Engineer: How does a nanobody grip a surface where charged side chains surround a few hydrophobic ones and a short loop? The target is an ArsR/SmtB family transcription factor from Actinomycetes.

Target: MANDPFAILADPVRRRILELLVGAERPAGELVKVIGDEFGIGQPAVSMQLRTLREAGCCRVRAVGSTRWYGLESAGLQGVAQWLAGLSGEPNGQSQTE

Starting nanobody: DVQLVESGGGLVQPGGSLRLSCAASGRTISTYTMGWFRQAPGKEREFVVAISAFGTAYDAVSLEGRFTISRDNAKNTVYLQINSLRPEDTAVYYCASLYLSPSDDGSPIFTPLYWGQGTLVTVSS

Backbone model:
């Protein structure tokens, strides 16, 4: 389905957008420029990927003045995170021996 | 997930210079805002400088431009150049990874995510 988090993460453009959102909220124009330059794609293509991520619950957007700022939303990725943890047999979020 | 280790501190004379390093491990810092804070004896930790993932620098106005931050993403390392050192610059200097976000008026908010252990700079006459 379009909102399957594994399908979302299969696209290298979408993975890179998510990586850029780990350390900051970023204005849409910055994401368009950085991603567009890195992948050789135009604004409509980057904007489409941002919409896909937002609709899947993987990013959030808010307005500050006239500027739209994107941030990471981890809720849309929890199914993947839990699936990966289940493969290891460890509880989520731990870094020490139990 | 990010471990930060500062180095380069030491004893210097007033008017001297030092370059501090902050080596990161665990994750690349290339998408993070990185910053330096300091804590003088008996005082609260205070902001010194920060640098965004894309090279925009932010500094505390009271420091009169004596502190310059830079980053080398290939080495996963951040630097702090301190010039014209004064006795009041004596402090433990901490590297931090920061989450950058805008306040309601658009000014930057830096939220610390991970801290280093600190490196001591002593300036004495």
């Amino acid at each position: 389905m379009a909102n399957d988090p594994f399908a979302i993460l299969a696209d290298p453009v979408r993975r890179r957008i998510l990586e850029l959102l780990v350390g900051a909220e970023r204005p849409a124009g910055e994401l368009v420029k950085v991603i567009g330059d890195e992948f050789g794609i135009g604004q409509p293509a980057v904007s489409m990927q941002l919409r896909t991520l937002r609709e899947a619950g993987c990013c959030r957007v808010r307005a500050v003045g006239s500027t739209r700022w994107y941030g990471l939303e981890s809720a849309g990725l929890q199914g993947v995170a839990q699936w990966l943890a289940g493969l290891s047999g460890e509880p989520n979020g731990q870094s020490q021996t139990e | 997930d990010v471990q930060l280790v500062e180095s380069g501190g030491g004893l210097v004379q007033p008017g001297g210079s030092l370059r501090l390093s902050c080596a990161a491990s665990g994750r690349t810092i290339s998408t993070y805002t990185m910053g330096w804070f300091r804590q003088a004896p008996g005082k609260e930790r205070e902001f010194v400088v920060a640098i965004s993932a894309f090279g925009t620098a932010y500094d505390a106005v009271s420091l009169e431009g004596r502190f310059t931050i830079s980053r080398d993403n290939a080495k996963n390392t951040v630097y702090l150049q301190i010039n014209s050192l004064r006795p009041e610059d004596t402090a433990v200097y901490y590297c931090a990874s920061l989450y950058l976000s805008p306040s309601d008026d658009g000014s930057p908010i830096f939220t610390p995510l991970y801290w280093g252990q600190g490196t001591l700079v002593t300036v004495s006459s």

Analyst: It has to cover the nonpolar parts while satisfying any polar groups it buries. Initially, binder Thr31, Tyr32 and Phe54 meet the target's helical residues, while CDR3 follows target Val22 to Glu25 and reaches Trp69. Numbering is sequential along each chain, not an antibody scheme. All structures and binding changes here are computed, with no measurement to confirm them. Each mutant is compared with the template, the best binder so far.

Engineer: Is the T31E, L100W mutant a weaker or stronger partner?

Analyst: Weaker, by prediction. Glu31 forms a salt bridge with target Arg16 but gives up threonine's contacts with Glu19, Leu20 and Arg26. Trp100 adds contact with target Ala24 and Trp69, while binder Tyr99 loses its hydrogen bond to the Glu25 backbone. The gains apparently don't cover the losses.

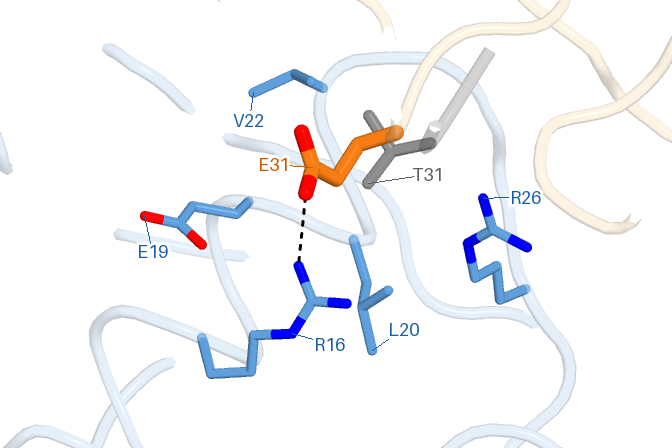
T31E near target Arg16, Glu19, Leu20 and Arg26, with the old side chain gray, the new orange and target residues blue. In every panel, a dashed line is a polar contact in that particular model; only those that persist from model to model count as bonds in the text.

Engineer: What is the expected binding outcome of Y32F with L100S?

Analyst: Probably improved binding, so this becomes the template. Without the hydroxyl, Phe32 keeps target Val22 and also meets Gly23, perhaps suiting that nonpolar patch better. Ser100 retains leucine's backbone hydrogen bonds to target Gly23 and Glu25. Either replacement could be responsible.

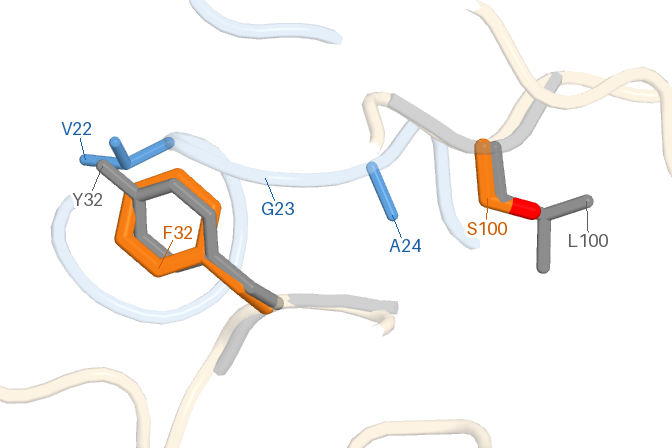
L100S and Y32F beside target Val22, Gly23 and Ala24.

Engineer: Should I prioritize F54T with Y99F?

Analyst: No, predicted binding falls sharply, and no reliable complex emerges. In the template, Phe54 rests against target Arg26, Glu30 and Val34, while Tyr99 lies along Val22 to Glu25 and hydrogen-bonds to the Glu25 backbone. Threonine offers less surface, and phenylalanine lacks that hydroxyl.

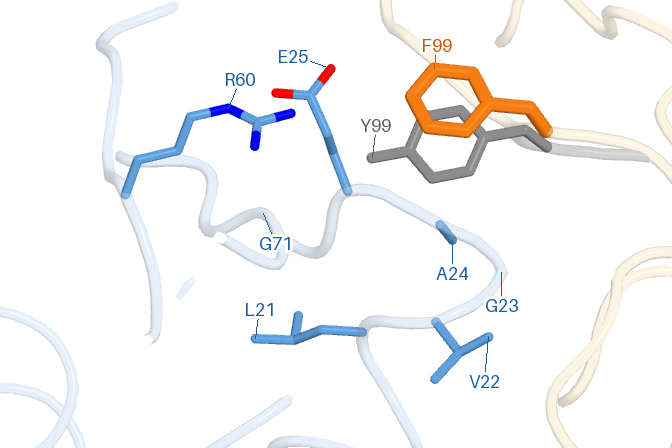
Y99F laid onto the template's pose, near target Val22 to Glu25.

Engineer: Does T31P with S100G make a weaker or stronger partner?

Analyst: Weaker, the modelling suggests. Pro31 keeps the backbone hydrogen bond to target Arg26 but loses threonine's hydrogen bond to the Glu19 backbone and its packing with Glu19 and Leu20. Gly100 preserves its backbone pairing, though it may loosen the loop.

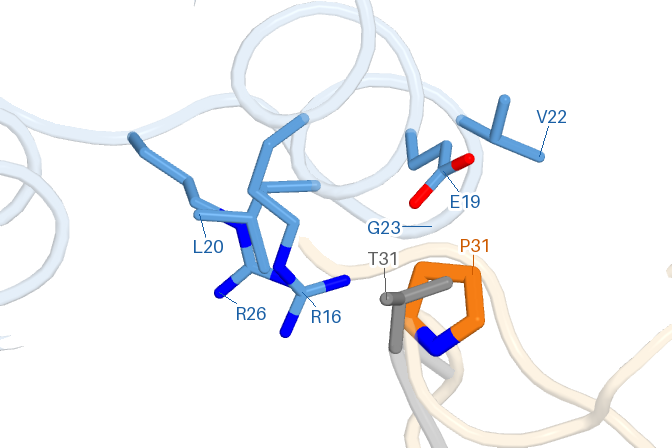
T31P near target Glu19, Leu20 and Arg26.

Engineer: What should I expect from T31S with F32L?

Analyst: Probably diminished binding. Ser31 still hydrogen-bonds to target Glu19, but the packing and the Arg26 bond disappear. Leu32 only grazes target Val22 and Gly23. Threonine's methyl and phenylalanine's ring may both supply useful surface.

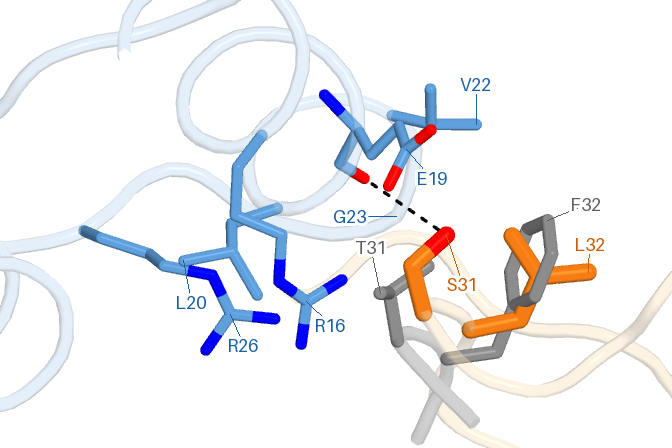
T31S and F32L near target Glu19, Leu20, Val22 and Gly23.

Engineer: Is F54W with Y99R worth prioritizing?

Analyst: No, computed binding drops steeply, with no dependable pose. Tryptophan may be too bulky by target Glu30 and Val34, and arginine puts a flexible, charged chain where a ring covered the target loop.

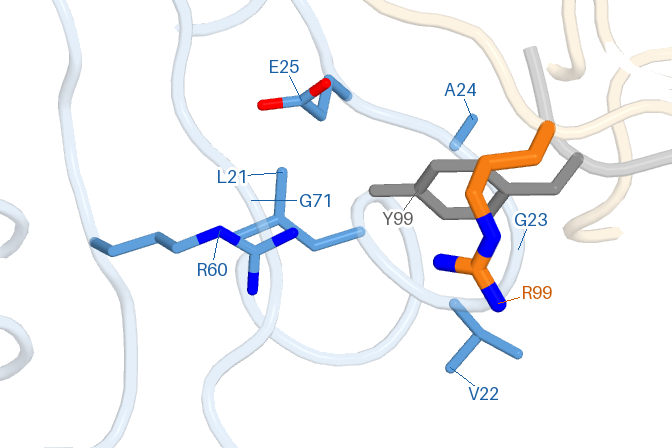
Y99R near target Val22 to Glu25 and Arg60.

Engineer: Is the T31N, S100F, P102M mutant weaker or stronger?

Analyst: Much weaker in the prediction, despite new contacts. Asn31 hydrogen-bonds to target Arg16, Phe100 reaches Ala24 and Trp69, Met102 adds backbone bonds to Glu25 and Arg62, and binder Asp104 forms a salt bridge with Arg62. Losing threonine's hold on Glu19 and Leu20, or proline's rigidity and Glu25 packing, may matter, but the contacts don't explain so large a fall.

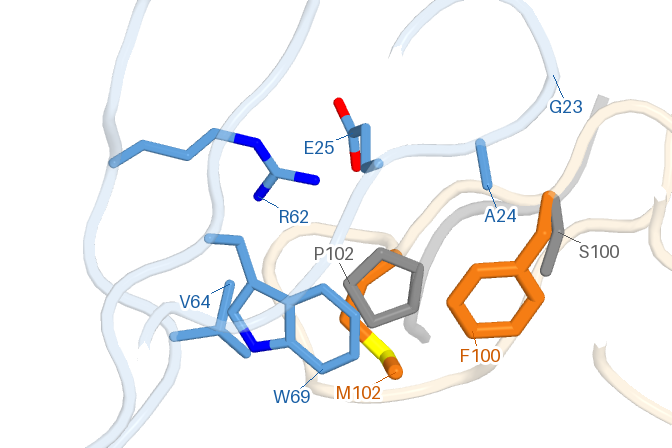
P102M and S100F near target Ala24, Glu25, Arg62 and Trp69.

Engineer: What is the likely outcome of Y99P with D104E?

Analyst: Probably greatly diminished binding, with no trustworthy placement. Asp104 only brushes target Val64, so suspicion falls on Pro99, which removes the aromatic ring and constrains the backbone beside Ser100's hydrogen bonds.

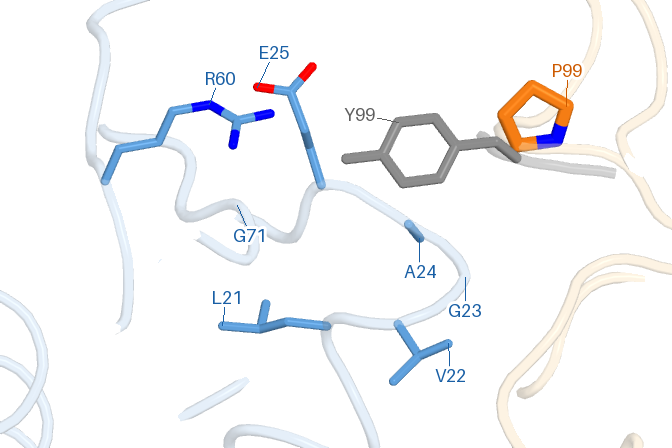
Y99P laid onto the template's pose, near target Val22 to Glu25.

Engineer: Should I prioritize L98Y with P102Y?

Analyst: No, expected binding falls heavily, and the pose is uncertain. Leu98 hardly reaches target Gly23, whereas Pro102 nestles against Glu25, Val64 and Trp69. Large rings could crowd the interface or reshape CDR3.

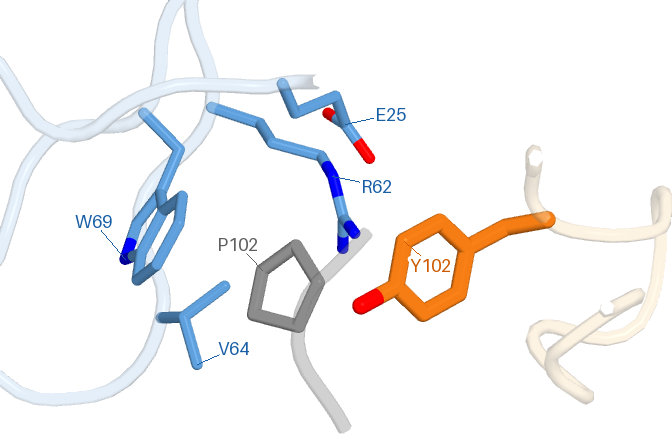
P102Y laid onto the template's pose, near target Glu25, Val64 and Trp69.

Engineer: Does P102V with S103P give a weaker or stronger partner?

Analyst: Far weaker, as modelled, with no credible complex. Ser103 only skims target Val64. Valine is near proline's size, so I suspect that shifting the proline along disturbs the loop's shape.

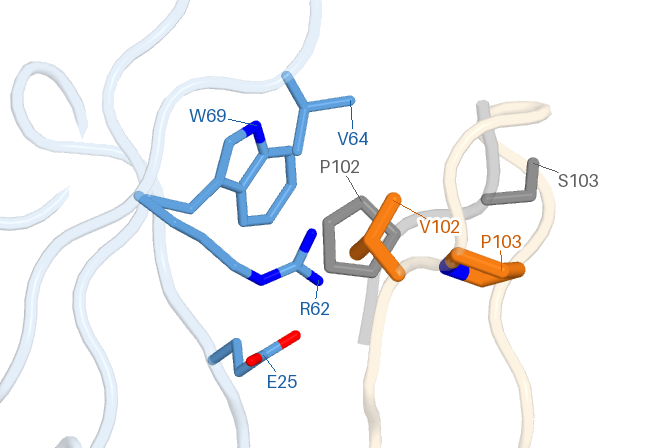
P102V and S103P near target Glu25, Val64 and Trp69.

Engineer: What is the expected outcome of F54Y with Y99F?

Analyst: Probably a large loss of binding, without a settled pose. Both rings remain, but a hydroxyl appears at the position facing target Val34, and the one suited to bonding with Glu25 disappears. Either small change might be costly.

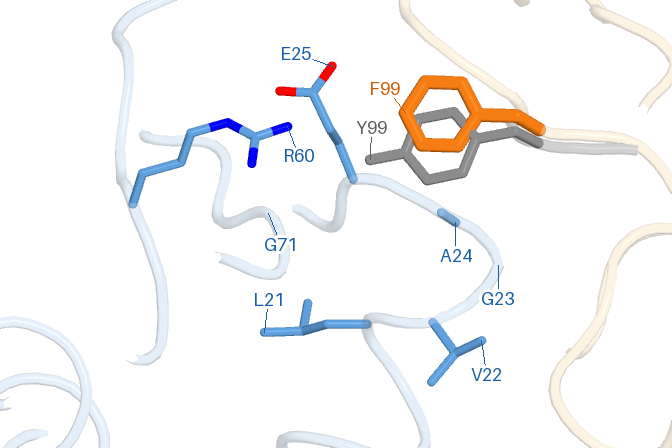
Y99F laid onto the template's pose, beside target Gly23, Ala24 and Glu25.

Engineer: Should I prioritize A53M with G55E?

Analyst: Yes, predicted binding rises, and this is the new template. Ala53 scarcely reaches target Arg26, while Met53 lies against both Arg26 and Leu20. Glu55 makes no lasting contact. Binder Thr31 loses Glu19 and Phe54 loses Arg26, so methionine's nonpolar reach plausibly compensates, though it isn't tried alone.

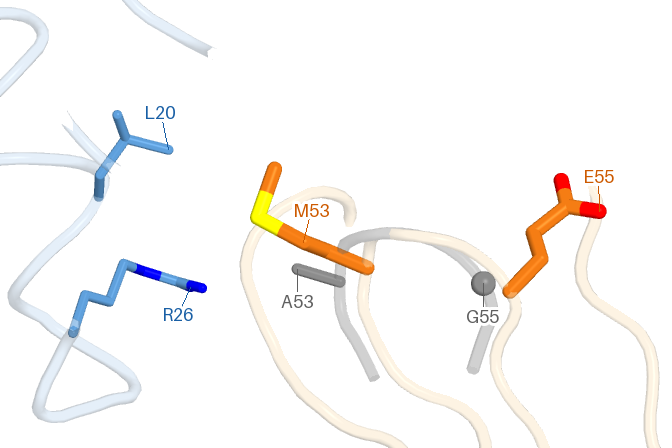
A53M and G55E with target Leu20 and Arg26.

Engineer: Is the S103D, P108I mutant weaker or stronger?

Analyst: Much weaker by prediction, with no reliable docking. Ser103 is marginal at target Val64 and Pro108 has no stable contact, so contacts don't explain it. The proline may support CDR3's shape.

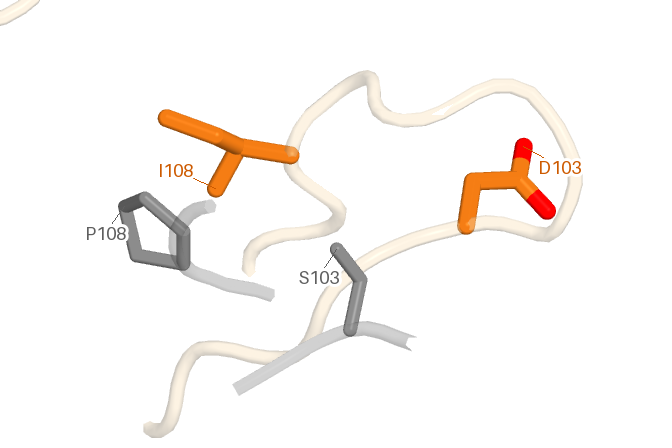
P108I and S103D laid onto the template's pose, with no target residue close enough to draw.

Engineer: What do you expect from S100L, P102F and L113R together?

Analyst: Probably severely diminished binding, with the pose unresolved. The starting binder accommodates Leu100, and Leu113 makes no persistent target contact. Replacing the compact Pro102 beside target Trp69 is the likeliest cause, though unproven.

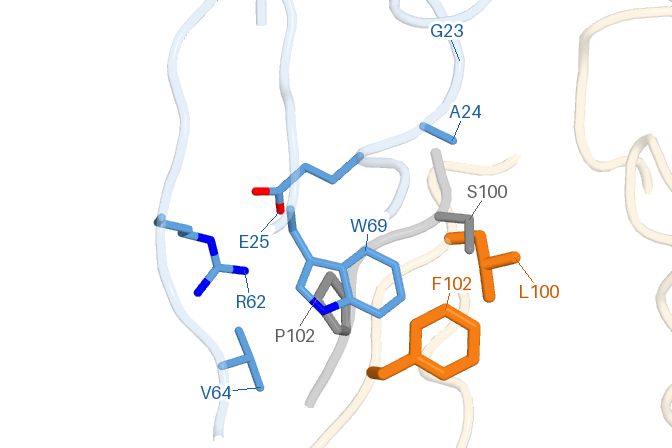
P102F and S100L laid onto the template's pose, near target Glu25, Val64 and Trp69.

Engineer: Should F54Q with Y99M be a priority?

Analyst: No, modelled binding falls a long way, and no convincing complex forms. Flexible chains probably can't reproduce the flat surfaces that Phe54 presents to target Glu30 and Val34, and Tyr99 to the target loop.

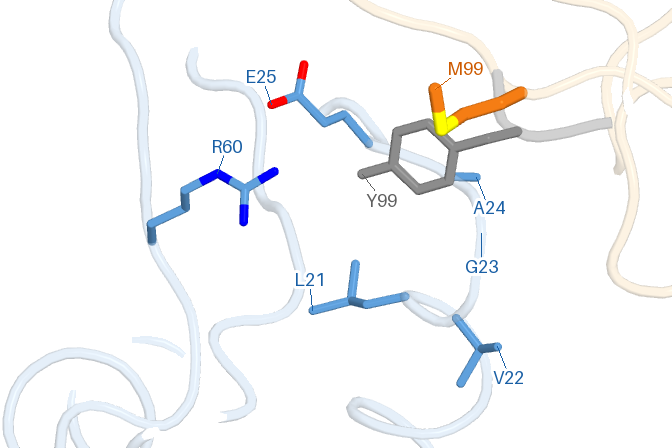
Y99M near target Val22 to Glu25.

Engineer: Is the S52N, S103D, S107R mutant a weaker or stronger partner?

Analyst: Stronger, the prediction says, so it becomes the template. Positions 52 and 107 make no regular target contact before or after, and Asp103 merely brushes target Val64, as serine does. The contacts leave the gain unexplained. Since Asp103 is tolerated here, P108I looks the likelier cause of the earlier loss.

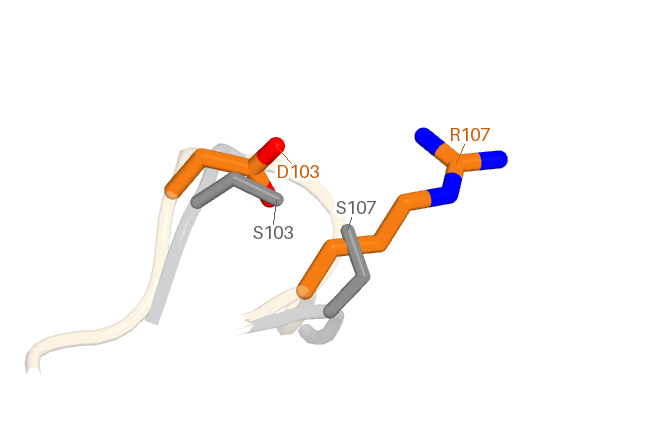
S103D and S107R, with no target residue close enough to draw.

Engineer: What is the expected outcome of F54L with Y99L?

Analyst: Probably much diminished binding, with no dependable pose. Leucine keeps both positions hydrophobic, but may lack the reach and flatness to cover target Val34 or Val22 to Glu25.

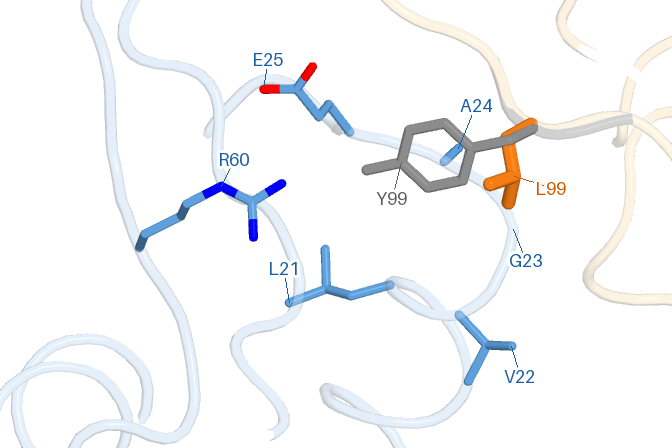
Y99L laid onto the template's pose, near target Val22 to Glu25.

Engineer: Which binder is best overall?

Analyst: The one carrying Y32F, L100S, A53M, G55E, S52N, S103D and S107R. It is predicted to bind far better than the start, with a confidently modelled interface.

Final nanobody: DVQLVESGGGLVQPGGSLRLSCAASGRTISTFTMGWFRQAPGKEREFVVAINMFETAYDAVSLEGRFTISRDNAKNTVYLQINSLRPEDTAVYYCASLYSSPDDDGRPIFTPLYWGQGTLVTVSS

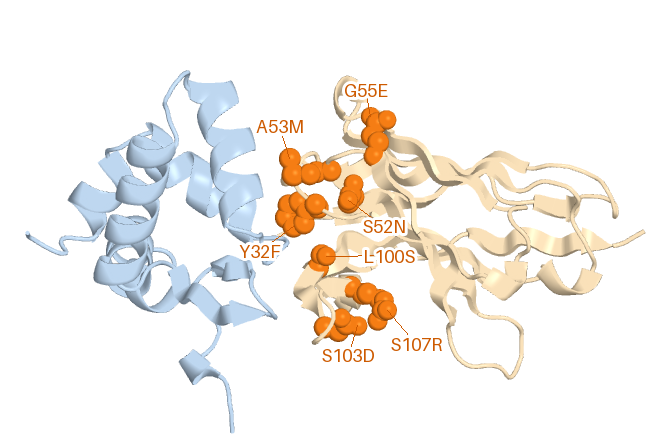
The final complex, with the target pale blue, the binder pale orange and side chains that differ from the start as orange spheres.

Engineer: So what does this target want?

Analyst: The predictions favor nonpolar cover around a backbone-paired loop. Binder Thr31 and a long hydrophobic Met53 meet target Leu20, with Thr31's backbone bonding to Arg26. Aromatic rings cover the rest: Phe32 at target Val22 and Gly23, Phe54 at Glu30 and Val34, and Tyr99 along Val22 to Glu25. A small serine suffices at binder position 100, whose backbone pairs with target Gly23 and Glu25. Ser101 meets Glu25 too, and the compact, rigid Pro102 sits against Glu25 and Trp69 while its backbone bonds to Arg62.

They disfavor changing Phe54 and Tyr99 together, replacing Pro102 or Pro108, and trading Thr31's packing for polar contacts with target Arg16. Because replacements always come in groups, each single-residue preference remains an inference.